Reshaping a minibinder against an Acinetobacter DUF3800 protein

The surface this binder covered, on a DUF3800 domain-containing protein from Acinetobacter, ran along a strand near the N-terminus and across neighbouring helices and loops. The 64-residue minibinder paired its first strand with the target's and laid its helix alongside.

Target sequence: MFGEVMFFYIDESGHTSNNLFDRTQPYLYYGVISSSVNLDILALEEISKIKRELGVDRLHAAELGEFKLAELSEYLKKVSKKFSLAFDFYRVKKEDYPVICFFDQVFDQGINPAMTWSGYWTPLRYVLLAKLNFLFTHELKKLAWEARLCSRDHEADKKVIYICEQLISQLGRLNDYRSRELFLDALTWAKNNIRELNFNAKTKREKFHFSKFNWIPSSLLGHK

Starting binder: GRYMKIEVRLERDADGRPYVTAKVTDDDGDVFEHSTPLNGQNLREVRLLILVNLDRFLVRVRPV

Predicted complex (target, then binder):
């Protein structure tokens, strides 16, 4: 069986504790390297190759002279080109993370049948996320995070229902009636069908939305 | 910080029908795997969908 493959290597930088509202560490940063090859294997081979060519046991900048550092830099450029490496960098404000989690559960077209907007699985969804974030007060963001961390379903559900009610009451702040109608329909369904959301995290993986994310949603690819 | 690797593989089932599997491995060694049949998409389209999903959670940091 001949399968094509893609690899994404994602490194999160910043404080990863449950305290998202620590004003001294307000951001998470993500570095993403993508490739059509498994770098865990091939990168080791390339590193061994450059060590041999430079005649060194290890690659340490302070031990490499100016000439060897220049050769290493050129070799790394060749490696990046050889493997068609792509680099992407992202920044997330920690206080907005609960809004992202809320959006992905409440506004997911595969979960919420009131979500009928076809742009959900495109970059245009960012417009909805920005509008949702505009409606979220700081206190609602805190409450959403408390609900996410809550181990008891009933207590989490009560918090999410309250958030839905507060957001509905604030829809008049949106200047676009299509957005107001879409949000009203989605939030109303969510509060009336709260058990379908399963919002509170059951595992460490679920707690941090990034790890839980279904990178290939079945509703988009396999829906019949 | 946290680290994770996503491996995406285009496969065929016993009937020759294409499906895609995403395998996520985090730095605790936990693995999450999801498979779904393809409905007319090719691998290029799947790659674009993953990039779109990366964008939906993140604000790109512009180079300084």
């Amino acid at each position: 069986m001949f399968g094509e493959v893609m690899f994404f290597y994602i490194d999160e930088s910043g404080h990863t504790s449950n305290n998202l509202f620590d004003r001294t560490q307000p951001y998470l940063y993500y570095g993403v390297i993508s490739s059509s090859v498994n770098l865990d294997i091939l990168a080791l081979e390339e590193i061994s190759k450059i060590k041999r060519e430079l005649g060194v046991d290890r690659l340490h900048a302070a031990e490499l002279g100016e000439f060897k550092l220049a050769e290493l830099s050129e070799y790394l450029k060749k490696v990046s080109k050889k493997f068609s490496l792509a680099f992407d960098f992202y920044r997330v404000k920690k206080e907005d993370y609960p809004v992202i989690c809320f959006f992905d559960q409440v506004f997911d077209q595969g979960i919420n049948p009131a979500m009928t907007w076809s742009g959900y699985w495109t970059p245009l969804r960012y417009v909805l996320l920005a509008k949702l974030n505009f409606l979220f007060t700081h206190e609602l963001k805190k409450l959403a995070w408390e609900a996410r961390l809550c181990s008891r379903d009933h207590e989490a559900d009560k918090k999410v229902i309250y958030i839905c009610e507060q957001l509905i009451s604030q829809l008049g702040r949106l200047n676009d009636y299509r957005s107001r109608e879409l949000f009203l329909d989605a939030l109303t369904w969510a509060k009336n069908n709260i058990r379908e959301l399963n919002f509170n995290a059951k595992t460490k993986r679920e707690k941090f939305h990034f790890s839980k994310f279904n990178w290939i949603p079945s509703s988009l690819l396999g829906h019949k | 910080g946290r680290y994770m690797k996503i491996e995406v593989r285009l496969e065929r089932d016993a009937d020759g029908r294409p499906y895609v599997t995403a395998k996520v491995t985090d730095d605790d060694g936990d693995v999450f795997e999801h498979s779904t049949p393809l409905n007319g998409q090719n691998l290029r389209e799947v790659r674009l969908l993953i990039l779109v999903n990366l964008d939906r959670f993140l604000v790109r940091v512009r180079p300084v």

The structures and the effects of the mutations were all computed, not measured. Each mutant was made from, and compared with, the template, meaning the best design so far. Mutations were always in the binder, and I label target residues as such.

1. V8->D/R47->L was predicted to reduce affinity greatly. V8 had paired backbones with target M6 and rested against target M6 and F8, while R47 also touched that methionine. The mutant could not be placed reliably. Burying a carboxylate among greasy side chains was a plausible cause, though the two mutations were not separated.

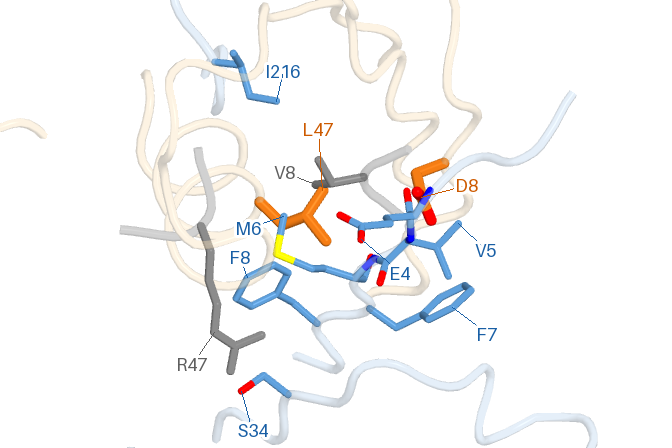
V8->D/R47->L laid onto the template's pose near target M6 and F8, with old side chains gray, new ones orange and target residues blue. The close-ups each come from a single predicted structure, whose polar contacts are dashed; some don't hold up in repeat predictions, and the text doesn't count them.

2. With K5->V/E7->I present, the binder's predicted hold loosened. K5 had made a salt bridge to target D40 and a hydrogen bond to target N38, while lying against target F7 and Y9. Valine kept only the tyrosine contact. Since I7 still met target F7, the missing lysine was the likelier cost.

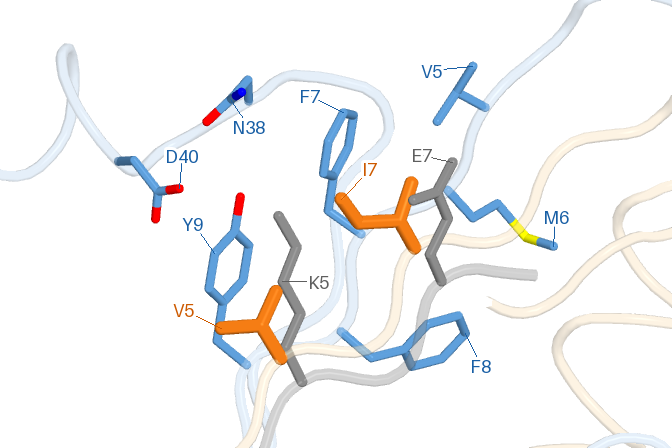
K5->V/E7->I beside target F7, Y9, N38 and D40.

3. I6->F/V61->Q brought essentially no predicted change from the template, which stayed in place. In a shifted pose, F6 preserved the backbone pairing and the packing against target F8 and I10, but lost target W215. V61 had only grazed target F89, so glutamine's lack of a steady partner probably cost little.

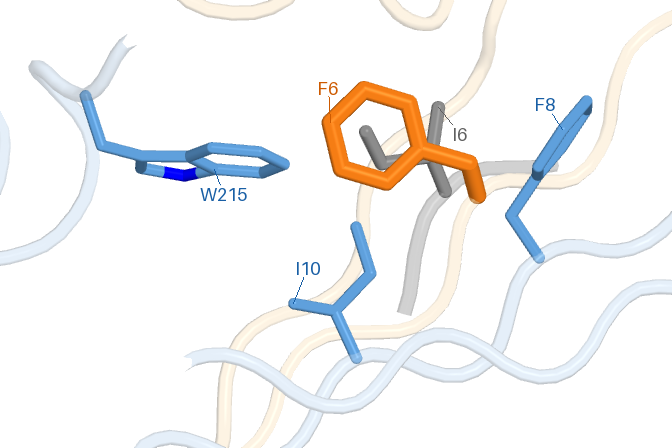
I6->F with target F8, I10 and W215.

4. K5->M/R47->T was modelled as an affinity-reducing change. Methionine offered a long chain without lysine's charge, keeping target Y9 but losing the polar links to target N38 and D40. Position 47 moved from target M6 to F8, and the shifted binder lost contact with target L221.

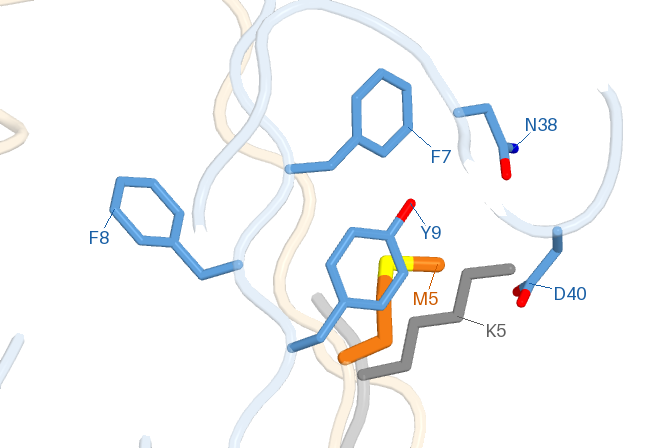
K5->M near target Y9, N38 and D40.

5. Given Y3->M/Q41->I, the computed grip weakened. Position 3 traded target Y9 and I10 for target D11, and position 41 let go of target L221. The pose moved, and a new salt bridge from binder D26 to target K212 apparently did not make up for the lost packing.

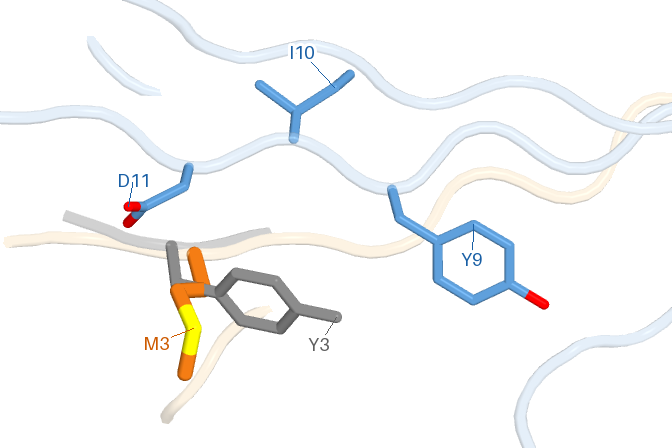
Y3->M beside target Y9, I10 and D11.

6. N53->Y was a predicted regression from the template. This helix asparagine had brushed several target residues, including W121, R125 and W215, whereas tyrosine found no stable contact. Binder V20 and Q41 also lost their packing, suggesting that the large ring was hard to accommodate.

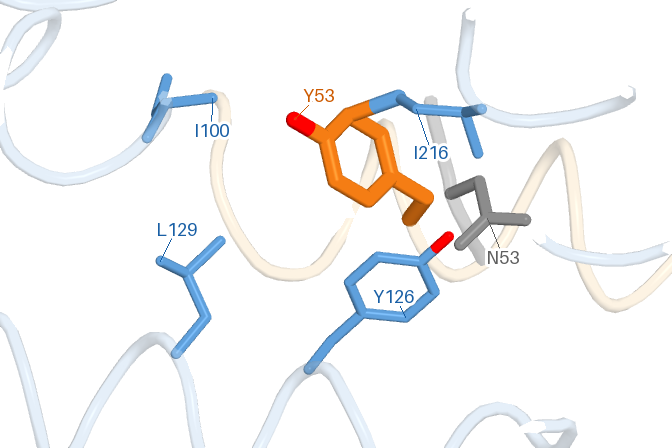
N53->Y, with the old binder laid onto the new pose, near target I100, Y126, L129 and I216.

7. K5->G/R60->H sharply reduced predicted affinity and left no dependable pose. It removed the side chains that formed salt bridges to target D40 and D88, from the binder's strand and helix respectively. Glycine may also have made the pairing strand too flexible.

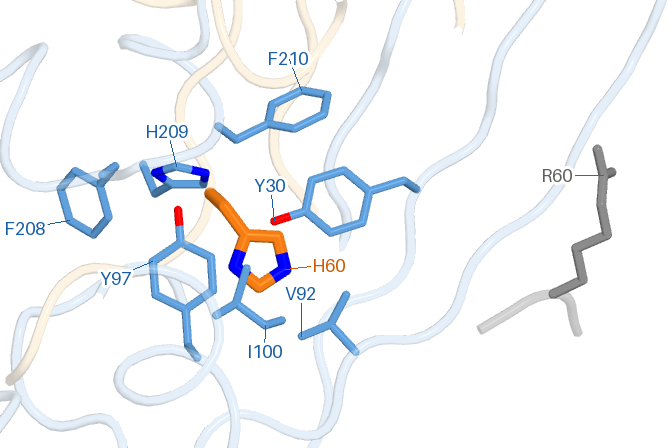
R60->H laid onto the template's pose, among target Y30, V92, Y97 and F208.

8. With K5->S/V8->I, the modelled hold slackened. I8 retained valine's contacts with target M6 and F8, although binder I6 lost target W215. Serine touched only target Y9, so a short polar group seemed no substitute for lysine's reach and charge.

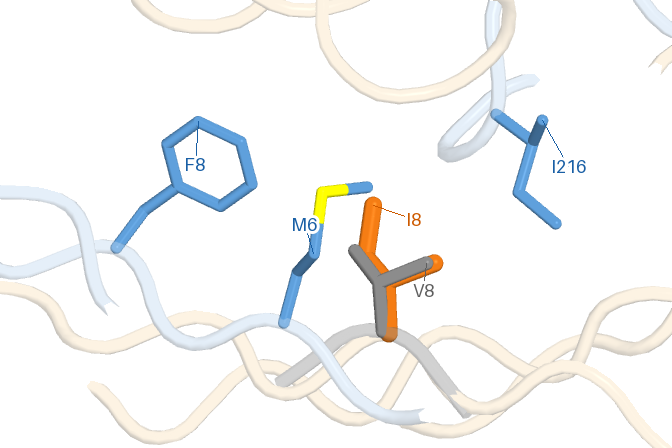
V8->I with target M6, F8 and I216.

9. R56->A/F57->L was a step back in predicted binding. Alanine gave up the salt bridge to target D104 and touched target Y126 instead. Leucine kept target I100 but exchanged target H209 and F213 for N214. The pose also shifted, and neither mutation could be blamed alone.

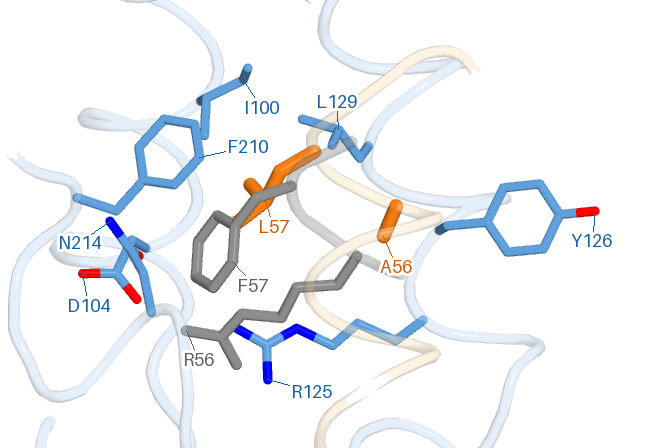
R56->A/F57->L near target I100, D104, Y126 and N214.

10. R56->I/V61->I was computed to be roughly affinity-neutral and was not kept. I56 lost the bridge to target D104, but packed against target R125, where arginine had faced a like charge. I61 gained a backbone hydrogen bond to target F89 and packing against target F89 and R91. Gains and losses may have cancelled.

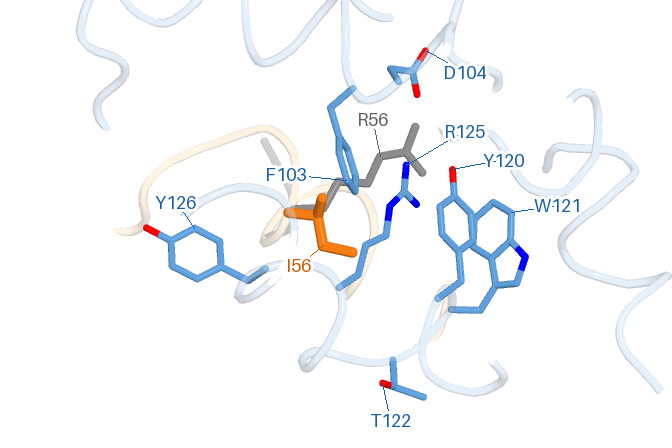
R56->I near target D104 and R125.

11. With M4->I/L43->M, the predicted hold tightened, and this mutant became the template. I4 stayed paired with target I10 but released target F210 and W215 as the pose shifted. M43 reached target V5 as well as E4 and M6. Isoleucine's preference for strands or methionine's flexible reach could have helped.

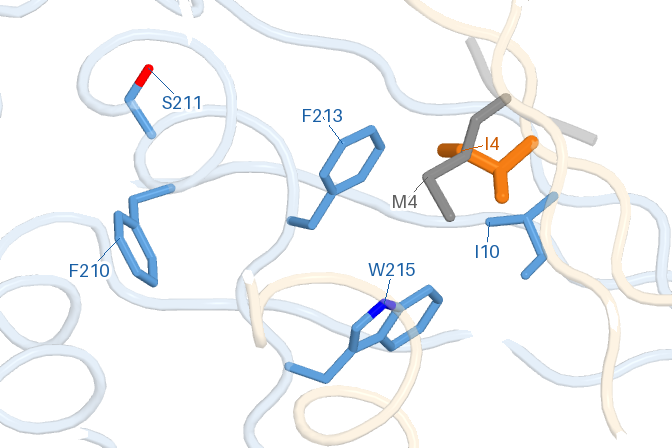
M4->I with target I10, F210 and W215.

12. F57->I was a predicted improvement on that template and was carried forward. Phenylalanine had by now come to rest on target W121, whereas isoleucine met target W215. The binder shifted, bringing its A22 to target W215, its V20 to target I216 and its D26 into a salt bridge with target K204. The smaller side chain perhaps let it settle better.

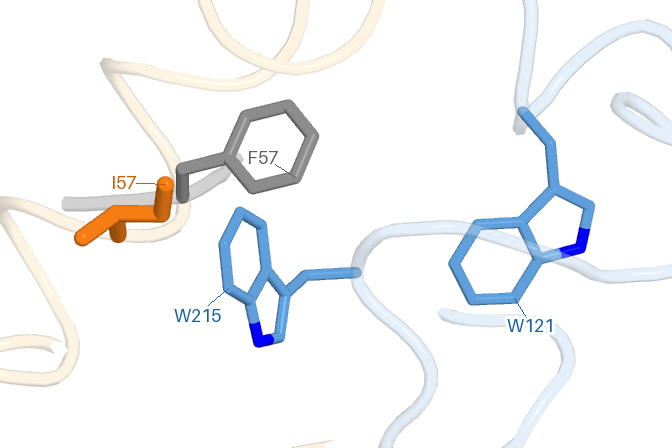
F57->I with target W121 and W215.

13. I50->L/R62->K lowered modelled affinity. L50 still touched target F8 and W215. R62, however, had formed a salt bridge to target E12 and a hydrogen bond to target T16, while lysine merely leaned on target K207. Keeping the charge may not have been enough without arginine's forked hydrogen-bonding group.

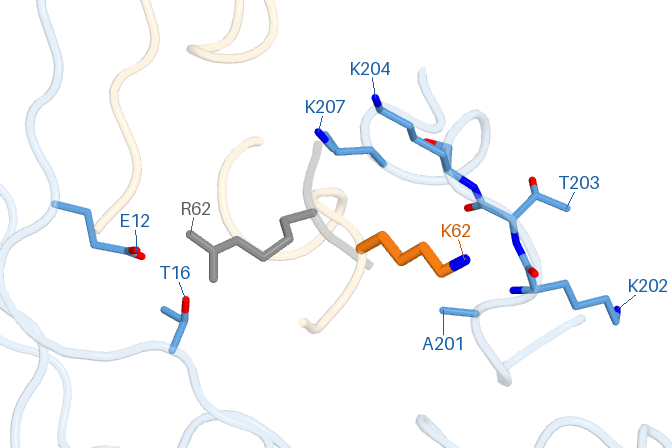
R62->K near target E12, T16 and K207.

14. With V8->F/R56->Y, the expected grip loosened drastically. The new phenylalanine kept its backbone pairing and extended to target W215 and I216. Y56 gained a hydrogen bond to target D104 but surrendered the salt bridge to target D108, and binder D26 lost its bridge too. Crowding or lost charge pairing might have outweighed the added contacts.

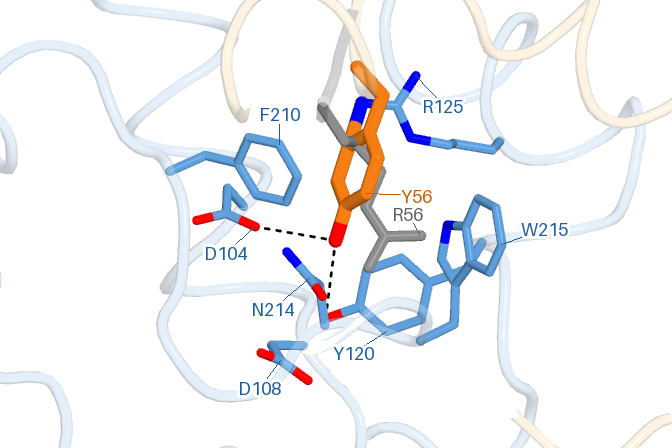
R56->Y among target D104, D108, Y120 and R125.

15. E11->R left predicted binding about level with the template and was set aside. Glutamate had only skimmed target F2, and arginine found no lasting partner. Contacts with target F2 and G3 gave way to more packing on target M6. The charge at this peripheral position seemed to matter little.

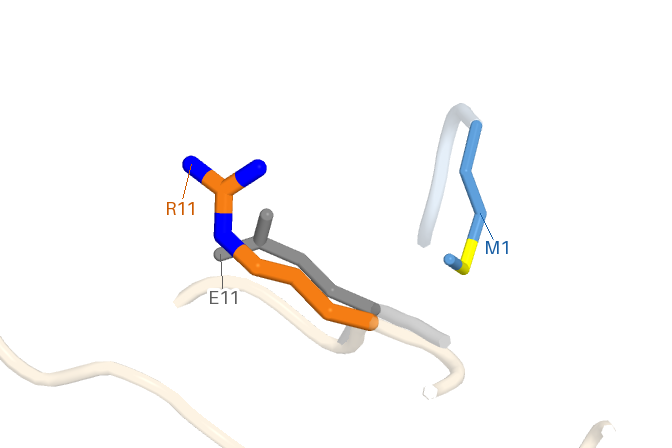
E11->R near target M1.

16. R2->W/L58->I enhanced predicted affinity and became the template. W2 kept the backbone pairing with target E12 and added packing against target Y30, which position 58 touched both before and after. Binder R62 gained target Y97, while binder R56 lost target Y120. Better covering of the target Y30 ring was a reasonable explanation, though neither mutation was tried alone.

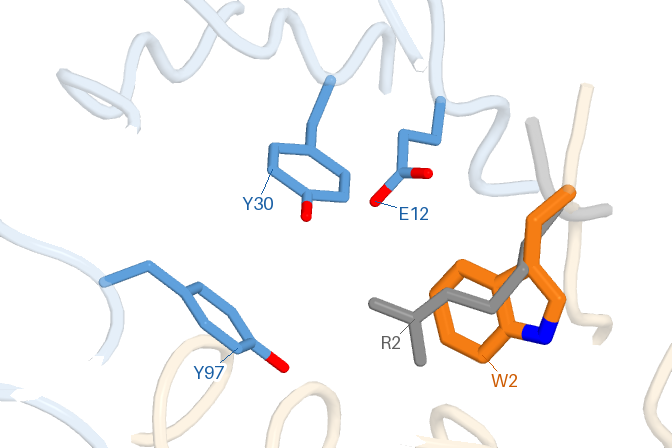
R2->W with target E12, Y30 and Y97.

17. With R12->W/D26->Y, the computed hold became far weaker. W12 touched target G3 as well as F2, while Y26 abandoned the salt bridge with target K204 to lie against target H209. In the shifted pose, binder D28 and D30 also lost that lysine, although D30 found target R205. Disrupting this acidic cluster was the likely cost.

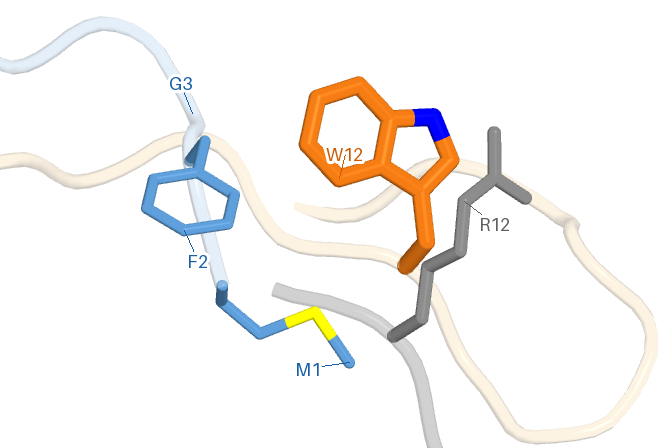
R12->W beside target M1, F2 and G3.

18. I57->K fell behind the template in predicted binding. Isoleucine had only a glancing contact with target W215, yet with lysine, which held no steady contact, the binder adopted a different pose. So small a loss hardly explained the result, and the position may instead have influenced how the helix sat.

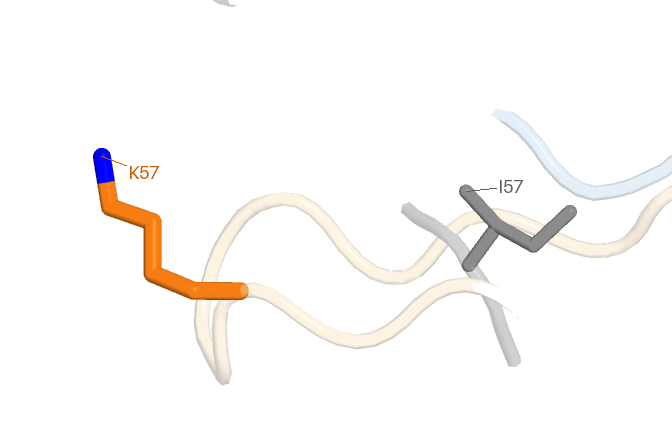
I57->K, with the old binder laid onto the new pose and no target residue near enough to draw.

The best design was mutant 16, which carried R2->W/M4->I/L43->M/F57->I/L58->I. Its interface was confidently modelled, and it was predicted to bind far better than the start.

Final binder: GWYIKIEVRLERDADGRPYVTAKVTDDDGDVFEHSTPLNGQNMREVRLLILVNLDRIIVRVRPV

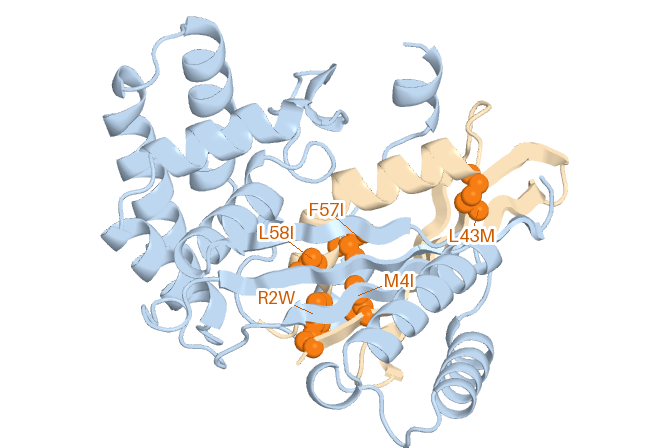
The final complex, with the target pale blue, the binder pale orange and side chains that differ from the start as orange spheres.

So what did this target want? The predictions favored a binder strand paired through positions 2, 4, 6, 8 and 10 with the target's G3 to E12 stretch. In the best design, that strand had an aromatic ring at 2, branched hydrophobic side chains at 4, 6 and 8, and lysine at 5 reaching target N38 and D40. The favored helix had methionine at 43 and isoleucines at 50, 57 and 58, with the gain at 57 the only one isolated. Around this core, binder D26, D28 and D30 faced target K204, and binder arginines at 47, 56, 60 and 62 met target carboxylates.

The predictions argued against tyrosine at 53 and lysine at 57. Less certainly, because the mutations came in pairs, they also argued against replacing binder K5 or R62, putting charge or a large ring at 8, or breaking up the binder's acidic cluster.